# Fitting a two-helix minibinder to pea Pi176

A proline sits in a loop near the C-terminus of disease resistance response protein Pi176, from Pisum sativum, offering its nonpolar ring as a resting place for a binder's side chains. The site continues along the neighboring helix, which mixes hydrophobic and positively charged residues, and across a valine to a polar loop.

The target sequence is: MGVFNVEDEITSVVAPAILYKALVTDADTLTPKVIDAIKSIEIVEGNGGAGTIKKLTFVEDGETKHVLHKVELVDVANLAYNYSIVGGVGFPDTVEKISFEAKLSAGPNGGSIAKLSVKYYTKGDAAAPTEEQLKSDKAKGDGLFKALERYCLAHPDYN

The starting minibinder, 66 residues long, is: SKSKKERRKKLRISIKYYYNAIEMLEDLLEALEESDDEEEREEIREKIRDMIEAIEIMREIMMKLA

Here is the predicted structure of the unmutated complex.
Amino acid sequence: MGVFNVEDEITSVVAPAILYKALVTDADTLTPKVIDAIKSIEIVEGNGGAGTIKKLTFVEDGETKHVLHKVELVDVANLAYNYSIVGGVGFPDTVEKISFEAKLSAGPNGGSIAKLSVKYYTKGDAAAPTEEQLKSDKAKGDGLFKALERYCLAHPDYN
Amino acid sequence: SKSKKERRKKLRISIKYYYNAIEMLEDLLEALEESDDEEEREEIREKIRDMIEAIEIMREIMMKLA
């Protein structure tokens, strides 16, 4: 089993606590409102903390699909959030698990620096994720980040 | 009034974000001028486009609150 780590960093003008609130705390409510393809995010097990299973329902290529996320860490004090994909669509046959670790910190002029680490756990001697897979996954994450960031900018009373 | 006070507070928040965005945009434009790697230049252009979109949102909010 191989582990392939991809890291990314995004800066934002939005303050860290506000951005974390949108990206993590209120994400289940906000995400379906700001991304047309995502129809719902529902807790199917747990209470929102570590061990929680969430079902994300979305439309892709005219078909309704779902993915299951397991919450691994919610740390409001350090503005950190980790989760893994544990079911549904989106796994190549060569991948056993994908985990996400996110942390926000103070950036320039009261904004934020968001750091994301994605680990792909491959089955047996399977090859690394393809460049196409990595690019597609990055685009989805960037789109989600941007949509929720824009929500914060459009709603200055969101605190 | 309470309504006027709330509007003024929202406006101050948007103006603060707007000035932060202008500073970040200036840094991005300088980085683009200094870069001679086309892959890096395209990454910087994407960040510039994203920042311009953010600035437009804040401009619209400021006009609505004015």

All structures and outcomes here are computed predictions, and none has been tested in the laboratory. Each variant is compared with the parent sequence, meaning the best design up to that point.

The binder's first helix runs from target Pro156, met by binder Lys10 and Ile13, past target Val13 to target Asn109 and Thr11. Its second helix lies against the target helix carrying Lys146, Arg150, Leu153 and Ala154.

## The Asn109 loop and the Pro156 corner

Changing binder Asn20 to His gives a slight predicted loss. In the first helix, the asparagine touches target Val13 and Asn109 and hydrogen bonds to the Asn109 backbone. Histidine keeps these interactions, adds a bond to the Val13 backbone and reaches target Gly110. Elsewhere, binder Glu46 gains a salt bridge to target Lys146, while binder Glu39 comes close to the like-charged target Glu131. That repulsion may offset the additions, but the local contacts do not explain the loss.

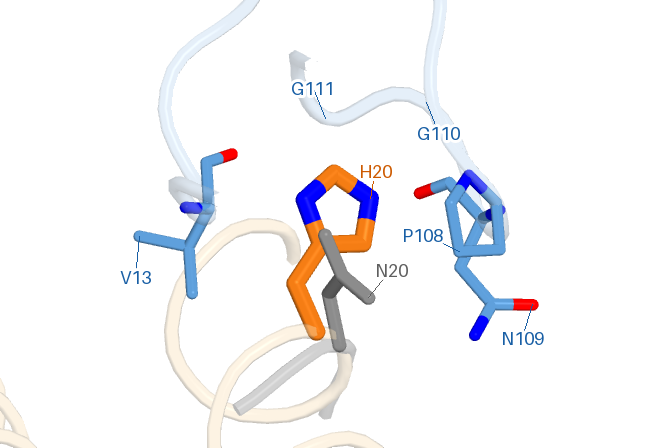
Binder Asn20 to His, with the old side chain in gray, the new one in orange, and target Val13 and Pro108 through Gly111 in blue. Only one of the repeated predictions is pictured each time, with dashes for its possible hydrogen bonds; the text counts only contacts that most of the models share.

Replacing Ile61 with Val, in the binder's second helix, makes predicted binding stronger. Both side chains rest against target Ala154 and Pro156, so no new contact accounts for the gain. Valine keeps the branched, hydrophobic shape with one carbon fewer, which may fit this corner more comfortably. Val61 joins the parent sequence.

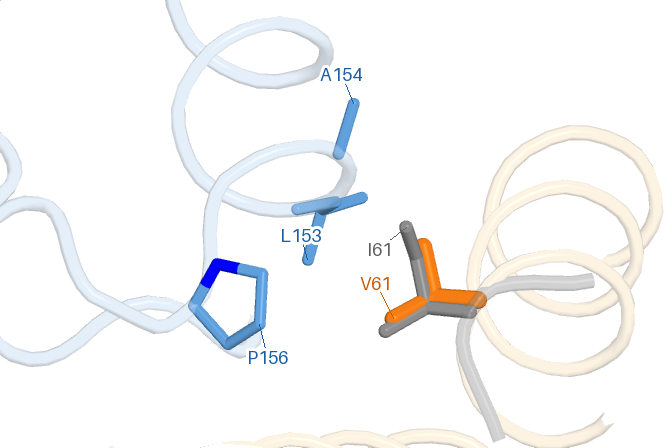
Binder Ile61 to Val, beside target Leu153, Ala154 and Pro156.

A variant combining binder Lys10 to Asn with Asn20 to His scores about level with the parent sequence. Asn10 still touches target Pro156 and Asp157 but lacks the salt bridge that lysine makes to Asp157 in the parent. His20 again bonds to the backbone of target Val13 and Asn109, and again the extra contacts bring no overall benefit. Neither replacement is kept.

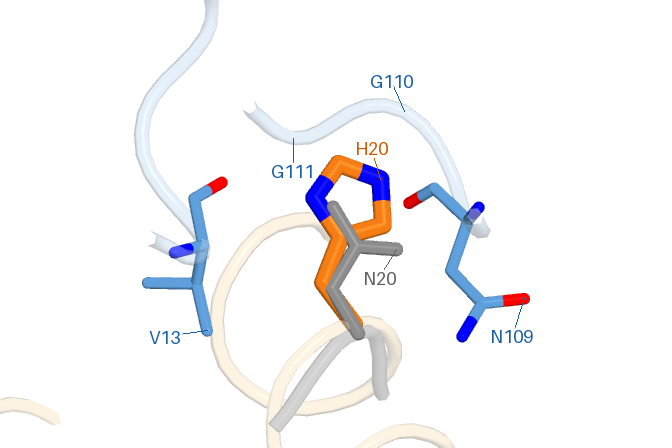
The binder's Asn20 to His replacement in the paired variant, with target Val13, Asn109, Gly110 and Gly111.

## Along the target helix to Asp157

Binder Ile57 to Leu leaves predicted binding essentially unchanged. From the second helix, isoleucine lies across target Arg150, Leu153 and Ala154, whereas leucine reaches only Arg150 and Ala154. Nearby, binder Asp50 gains a backbone hydrogen bond with target Arg150, and binder Glu53 loses its packing against that residue. The position seems to accept either hydrophobic isomer, and Ile57 stays.

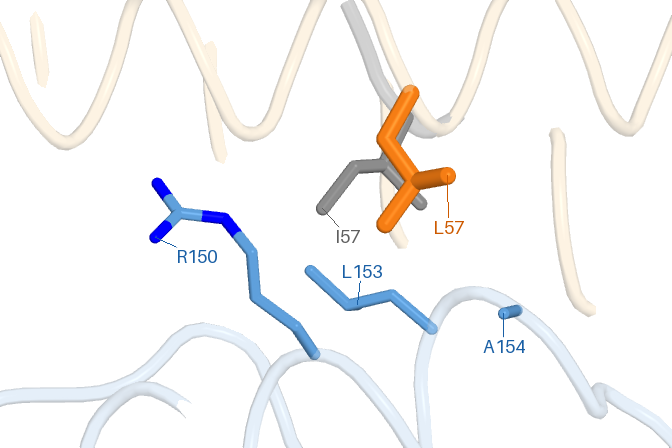
Binder Ile57 to Leu, facing target Arg150, Leu153 and Ala154.

On its own, binder Lys10 to Asn is predicted to be harmless, though no improvement. The shorter, neutral side chain remains against target Pro156 and Asp157 while giving up the salt bridge. Binder Lys2 pairs with Asp157 in this model, which may compensate. The parent sequence keeps its lysine.

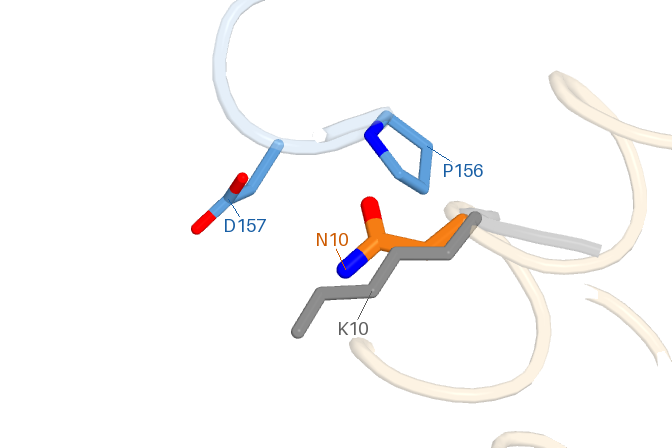
Binder Lys10 to Asn, next to target Pro156 and Asp157.

With Met62 to Ile, the binder scores much as before. Neither side chain at this second-helix position makes lasting contact with the target, which probably explains the indifference. Contacts shift elsewhere, including a new hydrogen bond from binder Lys16 to the backbone of target Asn109, without net effect. The replacement is not carried forward.

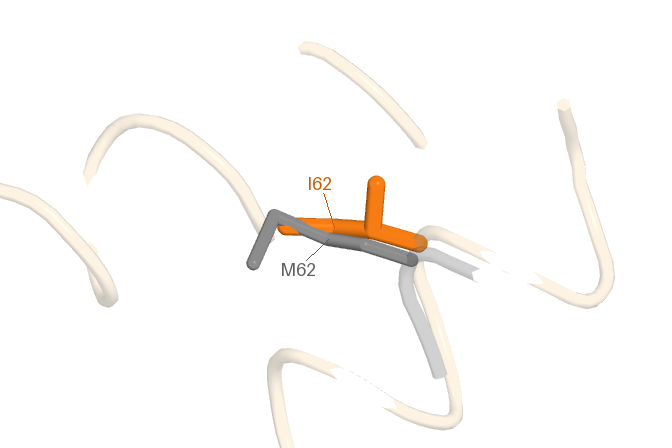
Binder Met62 to Ile, with no target residue near enough to be drawn.

Binder Val61 to Trp produces a large predicted loss. Valine sits against target Ala154 and Pro156, but with tryptophan the binder cannot be placed reliably, so there are no new contacts to interpret. A plausible inference is that the bulky indole ring lacks room, consistent with valine scoring above isoleucine. Val61 remains.

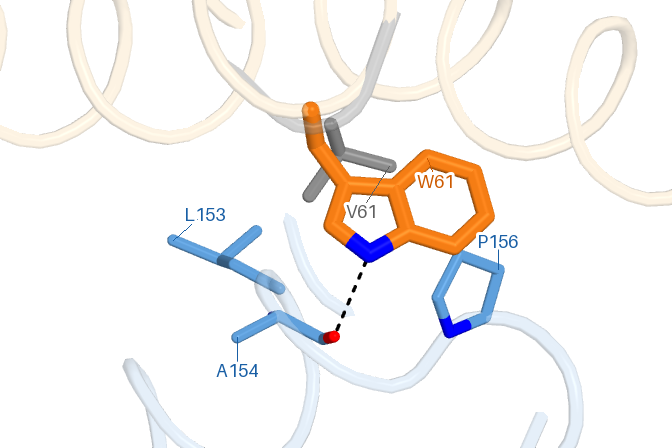
Binder Val61 to Trp, shown with target Leu153, Ala154 and Pro156.

## The middle of the site, around Val13 and Leu153

Changing Tyr17 to Arg in the binder's first helix makes a better predicted binder. Tyrosine leans on target Val13 and Leu153. Arginine keeps the Val13 contact and trades Leu153 for a hydrogen bond to the backbone of target Cys152. Its long aliphatic stem can cover a nonpolar surface while its tip donates to a carbonyl oxygen, a combination that may suit this spot. Around it, binder Met58 gains contact with target Val13 as binder Met24 and Met51 lose theirs. Arg17 enters the parent sequence.

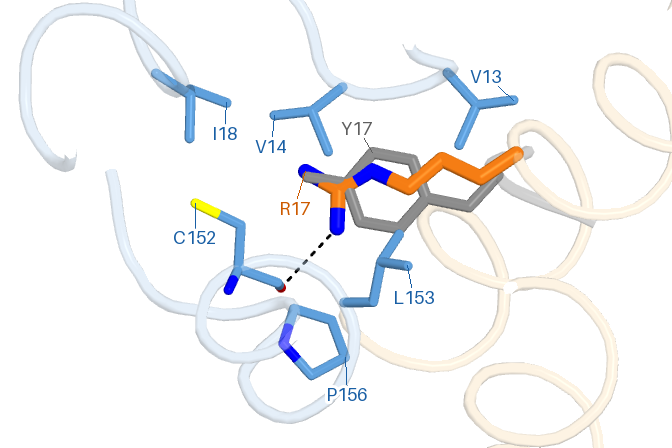
Binder Tyr17 to Arg, among target Val13, Val14, Ile18, Cys152, Leu153 and Pro156.

Together, binder Ile13 to Thr and Met58 to Ile make no appreciable predicted difference. Threonine touches target Pro156 just as isoleucine does. On the second helix, Ile58 holds on to target Leu153 but no longer reaches target Val13, which binder Met24 now contacts instead. Coverage of the hydrophobic surface thus looks broadly preserved, although opposing effects could also be cancelling. The parent sequence is unchanged.

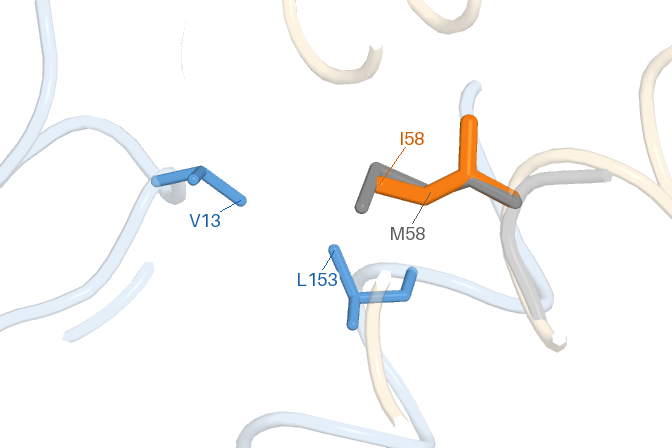
The binder's Met58 to Ile replacement, near target Val13 and Leu153.

## The flanks of the site: Pro156, Thr11 and Asn109

The pairing of binder Glu23 to Lys with Val61 to Trp scores far below the parent sequence. Glu23, in the first helix, hydrogen bonds to target Asn109, whereas lysine only grazes it. Trp61 touches target Pro156 but loses valine's contact with Ala154, and binder Met58 leaves target Val13. Tryptophan alone is very damaging in the earlier parent, so it could explain this loss, leaving the effect of Lys23 unknown. Both are set aside.

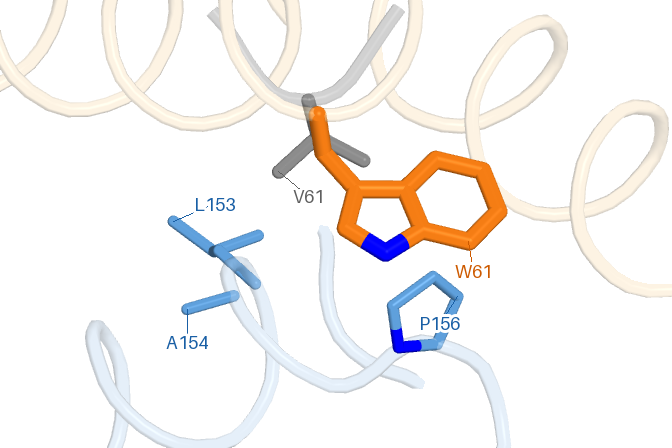
The binder's Val61 to Trp replacement in the paired variant, with target Leu153, Ala154 and Pro156.

Binder Met24 to Ala is predicted to be very harmful. Methionine extends from the first helix to Thr11 on a target strand, and with alanine the model finds no dependable arrangement of the complex. Alanine generally suits helices well, so the likelier problem is that its methyl group cannot span the gap. Met24 is retained, and appears to matter more than its modest footprint suggests.

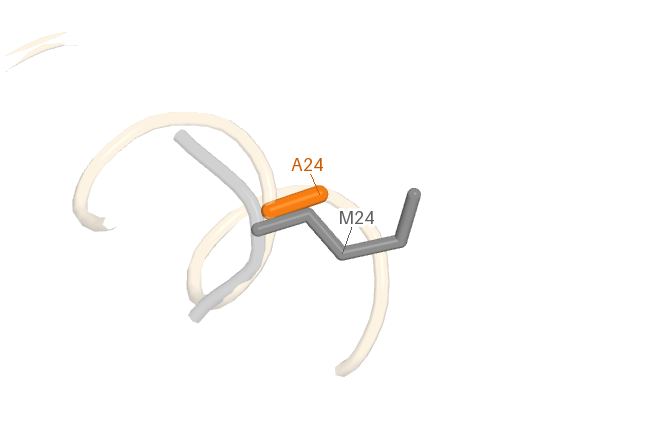
Binder Met24 to Ala, with the old binder laid onto the new pose and no target residue close enough to draw.

Predicted binding is weaker with binder Asn20 to Tyr. In the current parent sequence, asparagine touches target Val13 and Asn109 and hydrogen bonds to both Asn109 and the backbone of target Pro108. Tyrosine contacts Asn109 and bonds to its backbone, but loses Val13 and Pro108, while binder Asp50 loses its packing with target Lys146. The large ring probably fits against this loop less neatly than the compact amide, which stays.

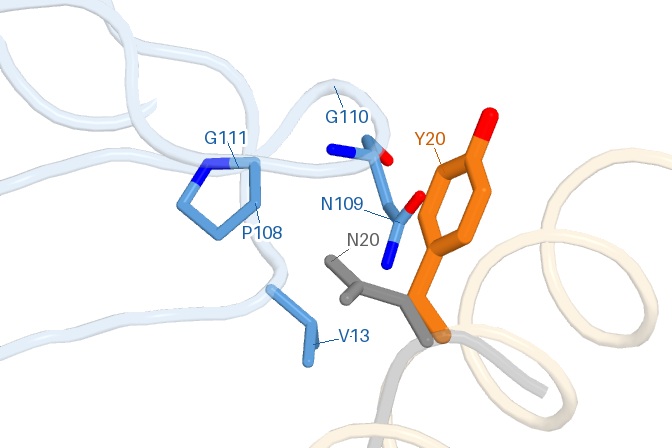
Binder Asn20 to Tyr, beside target Val13 and Pro108 through Gly111.

Changing the same binder residue, Asn20 to Glu, yields a far poorer predicted binder. The resulting pose is too uncertain to show what becomes of asparagine's contacts. Glutamate is longer and negatively charged, and it cannot donate a hydrogen bond to a backbone carbonyl. Asparagine, histidine and tyrosine can all donate, which may be why they fare better here. Asn20 is kept.

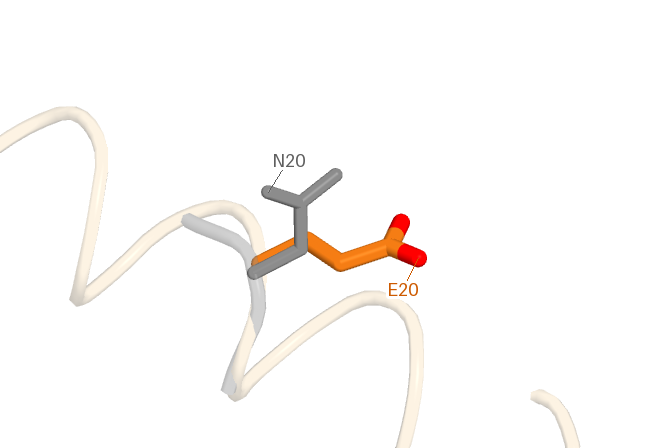
Binder Asn20 to Glu, with the old binder superimposed on the new pose and no target residue within drawing range.

## The C-terminal stretch, from Arg150 to Asp157

Binder Arg17 to Met together with Glu53 to Asn brings a large predicted loss. Methionine touches target Val14 and Leu153 in place of Val13, and cannot make arginine's hydrogen bond to the Cys152 backbone. In the second helix, Asn53 gives up the salt bridge to target Arg150 and finds no stable partner. Binder Asp50 and Met58 also lose packing contacts, and gains along the first helix evidently do not compensate. Either missing polar interaction could matter, and this variant cannot separate them. Neither replacement is adopted.

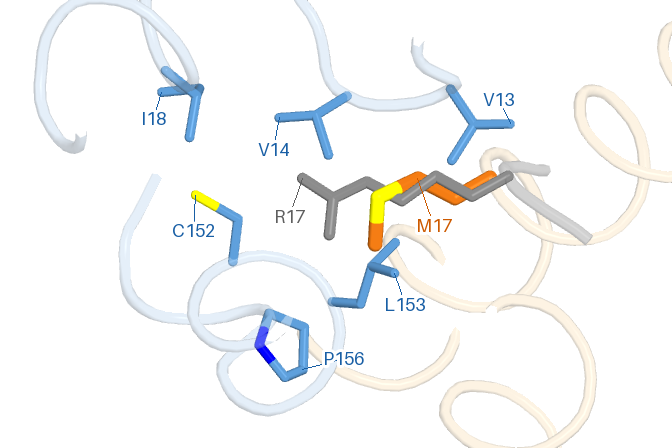
The binder's Arg17 to Met replacement, among target Val13, Val14, Ile18, Cys152, Leu153 and Pro156.

Combining binder Lys10 to Asn with Ile13 to Thr is predicted to be helpful. Asn10 stays against target Pro156 and Asp157 without the salt bridge, and Thr13, a helical turn away, stays against Pro156. Smaller polar side chains may settle together more easily beside this loop, but the contacts show no clear cause. Asn10 alone is neutral in an earlier parent, as is Thr13 alongside Ile58, so the credit goes to the pair. Both are carried forward.

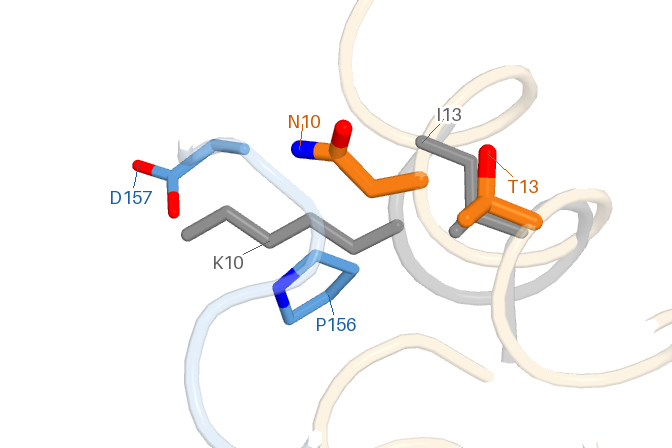
Binder Lys10 to Asn and Ile13 to Thr, next to target Pro156 and Asp157.

## The whole interface

The best design carries Lys10 to Asn, Ile13 to Thr, Tyr17 to Arg and Ile61 to Val. It scores far above the starting design, and its interface is predicted with confidence.

Its sequence is: SKSKKERRKNLRTSIKRYYNAIEMLEDLLEALEESDDEEEREEIREKIRDMIEAIEIMREVMMKLA

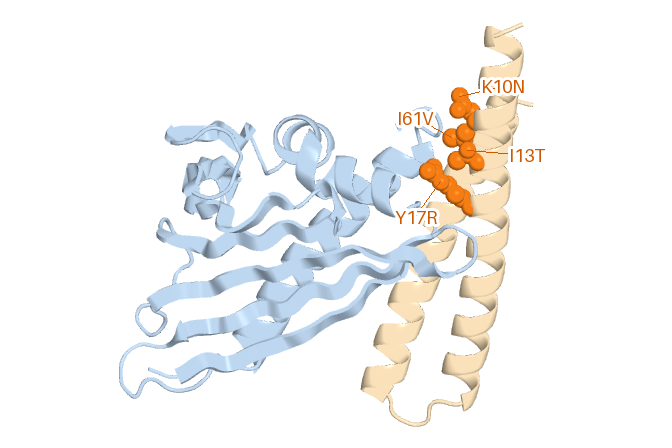
The final complex, with the target in pale blue, the binder in pale orange and side chains that differ from the start as orange spheres.

Around target Pro156, the predictions favor compact side chains: valine at binder position 61, and asparagine with threonine at positions 10 and 13. A salt bridge from position 10 appears dispensable. In the middle, they favor arginine over tyrosine at binder position 17, where it touches target Val13 and bonds to the Cys152 backbone. Hydrophobic residues at binder positions 57 and 58 cover the area around target Leu153, with some apparent freedom of shape.

At the other flank, the predictions favor a small, neutral hydrogen bond donor at binder position 20 and the reach of methionine at position 24. The best design also keeps binder Glu23 bonded to target Asn109, and binder Asp50 and Glu53 paired with target Lys146 and Arg150, though no variant isolates their contributions.

The binder changes predicted to be most harmful are tryptophan at position 61, alanine at 24, glutamate at 20, and removing Arg17 and Glu53 together. Tyrosine at position 20 is also best avoided.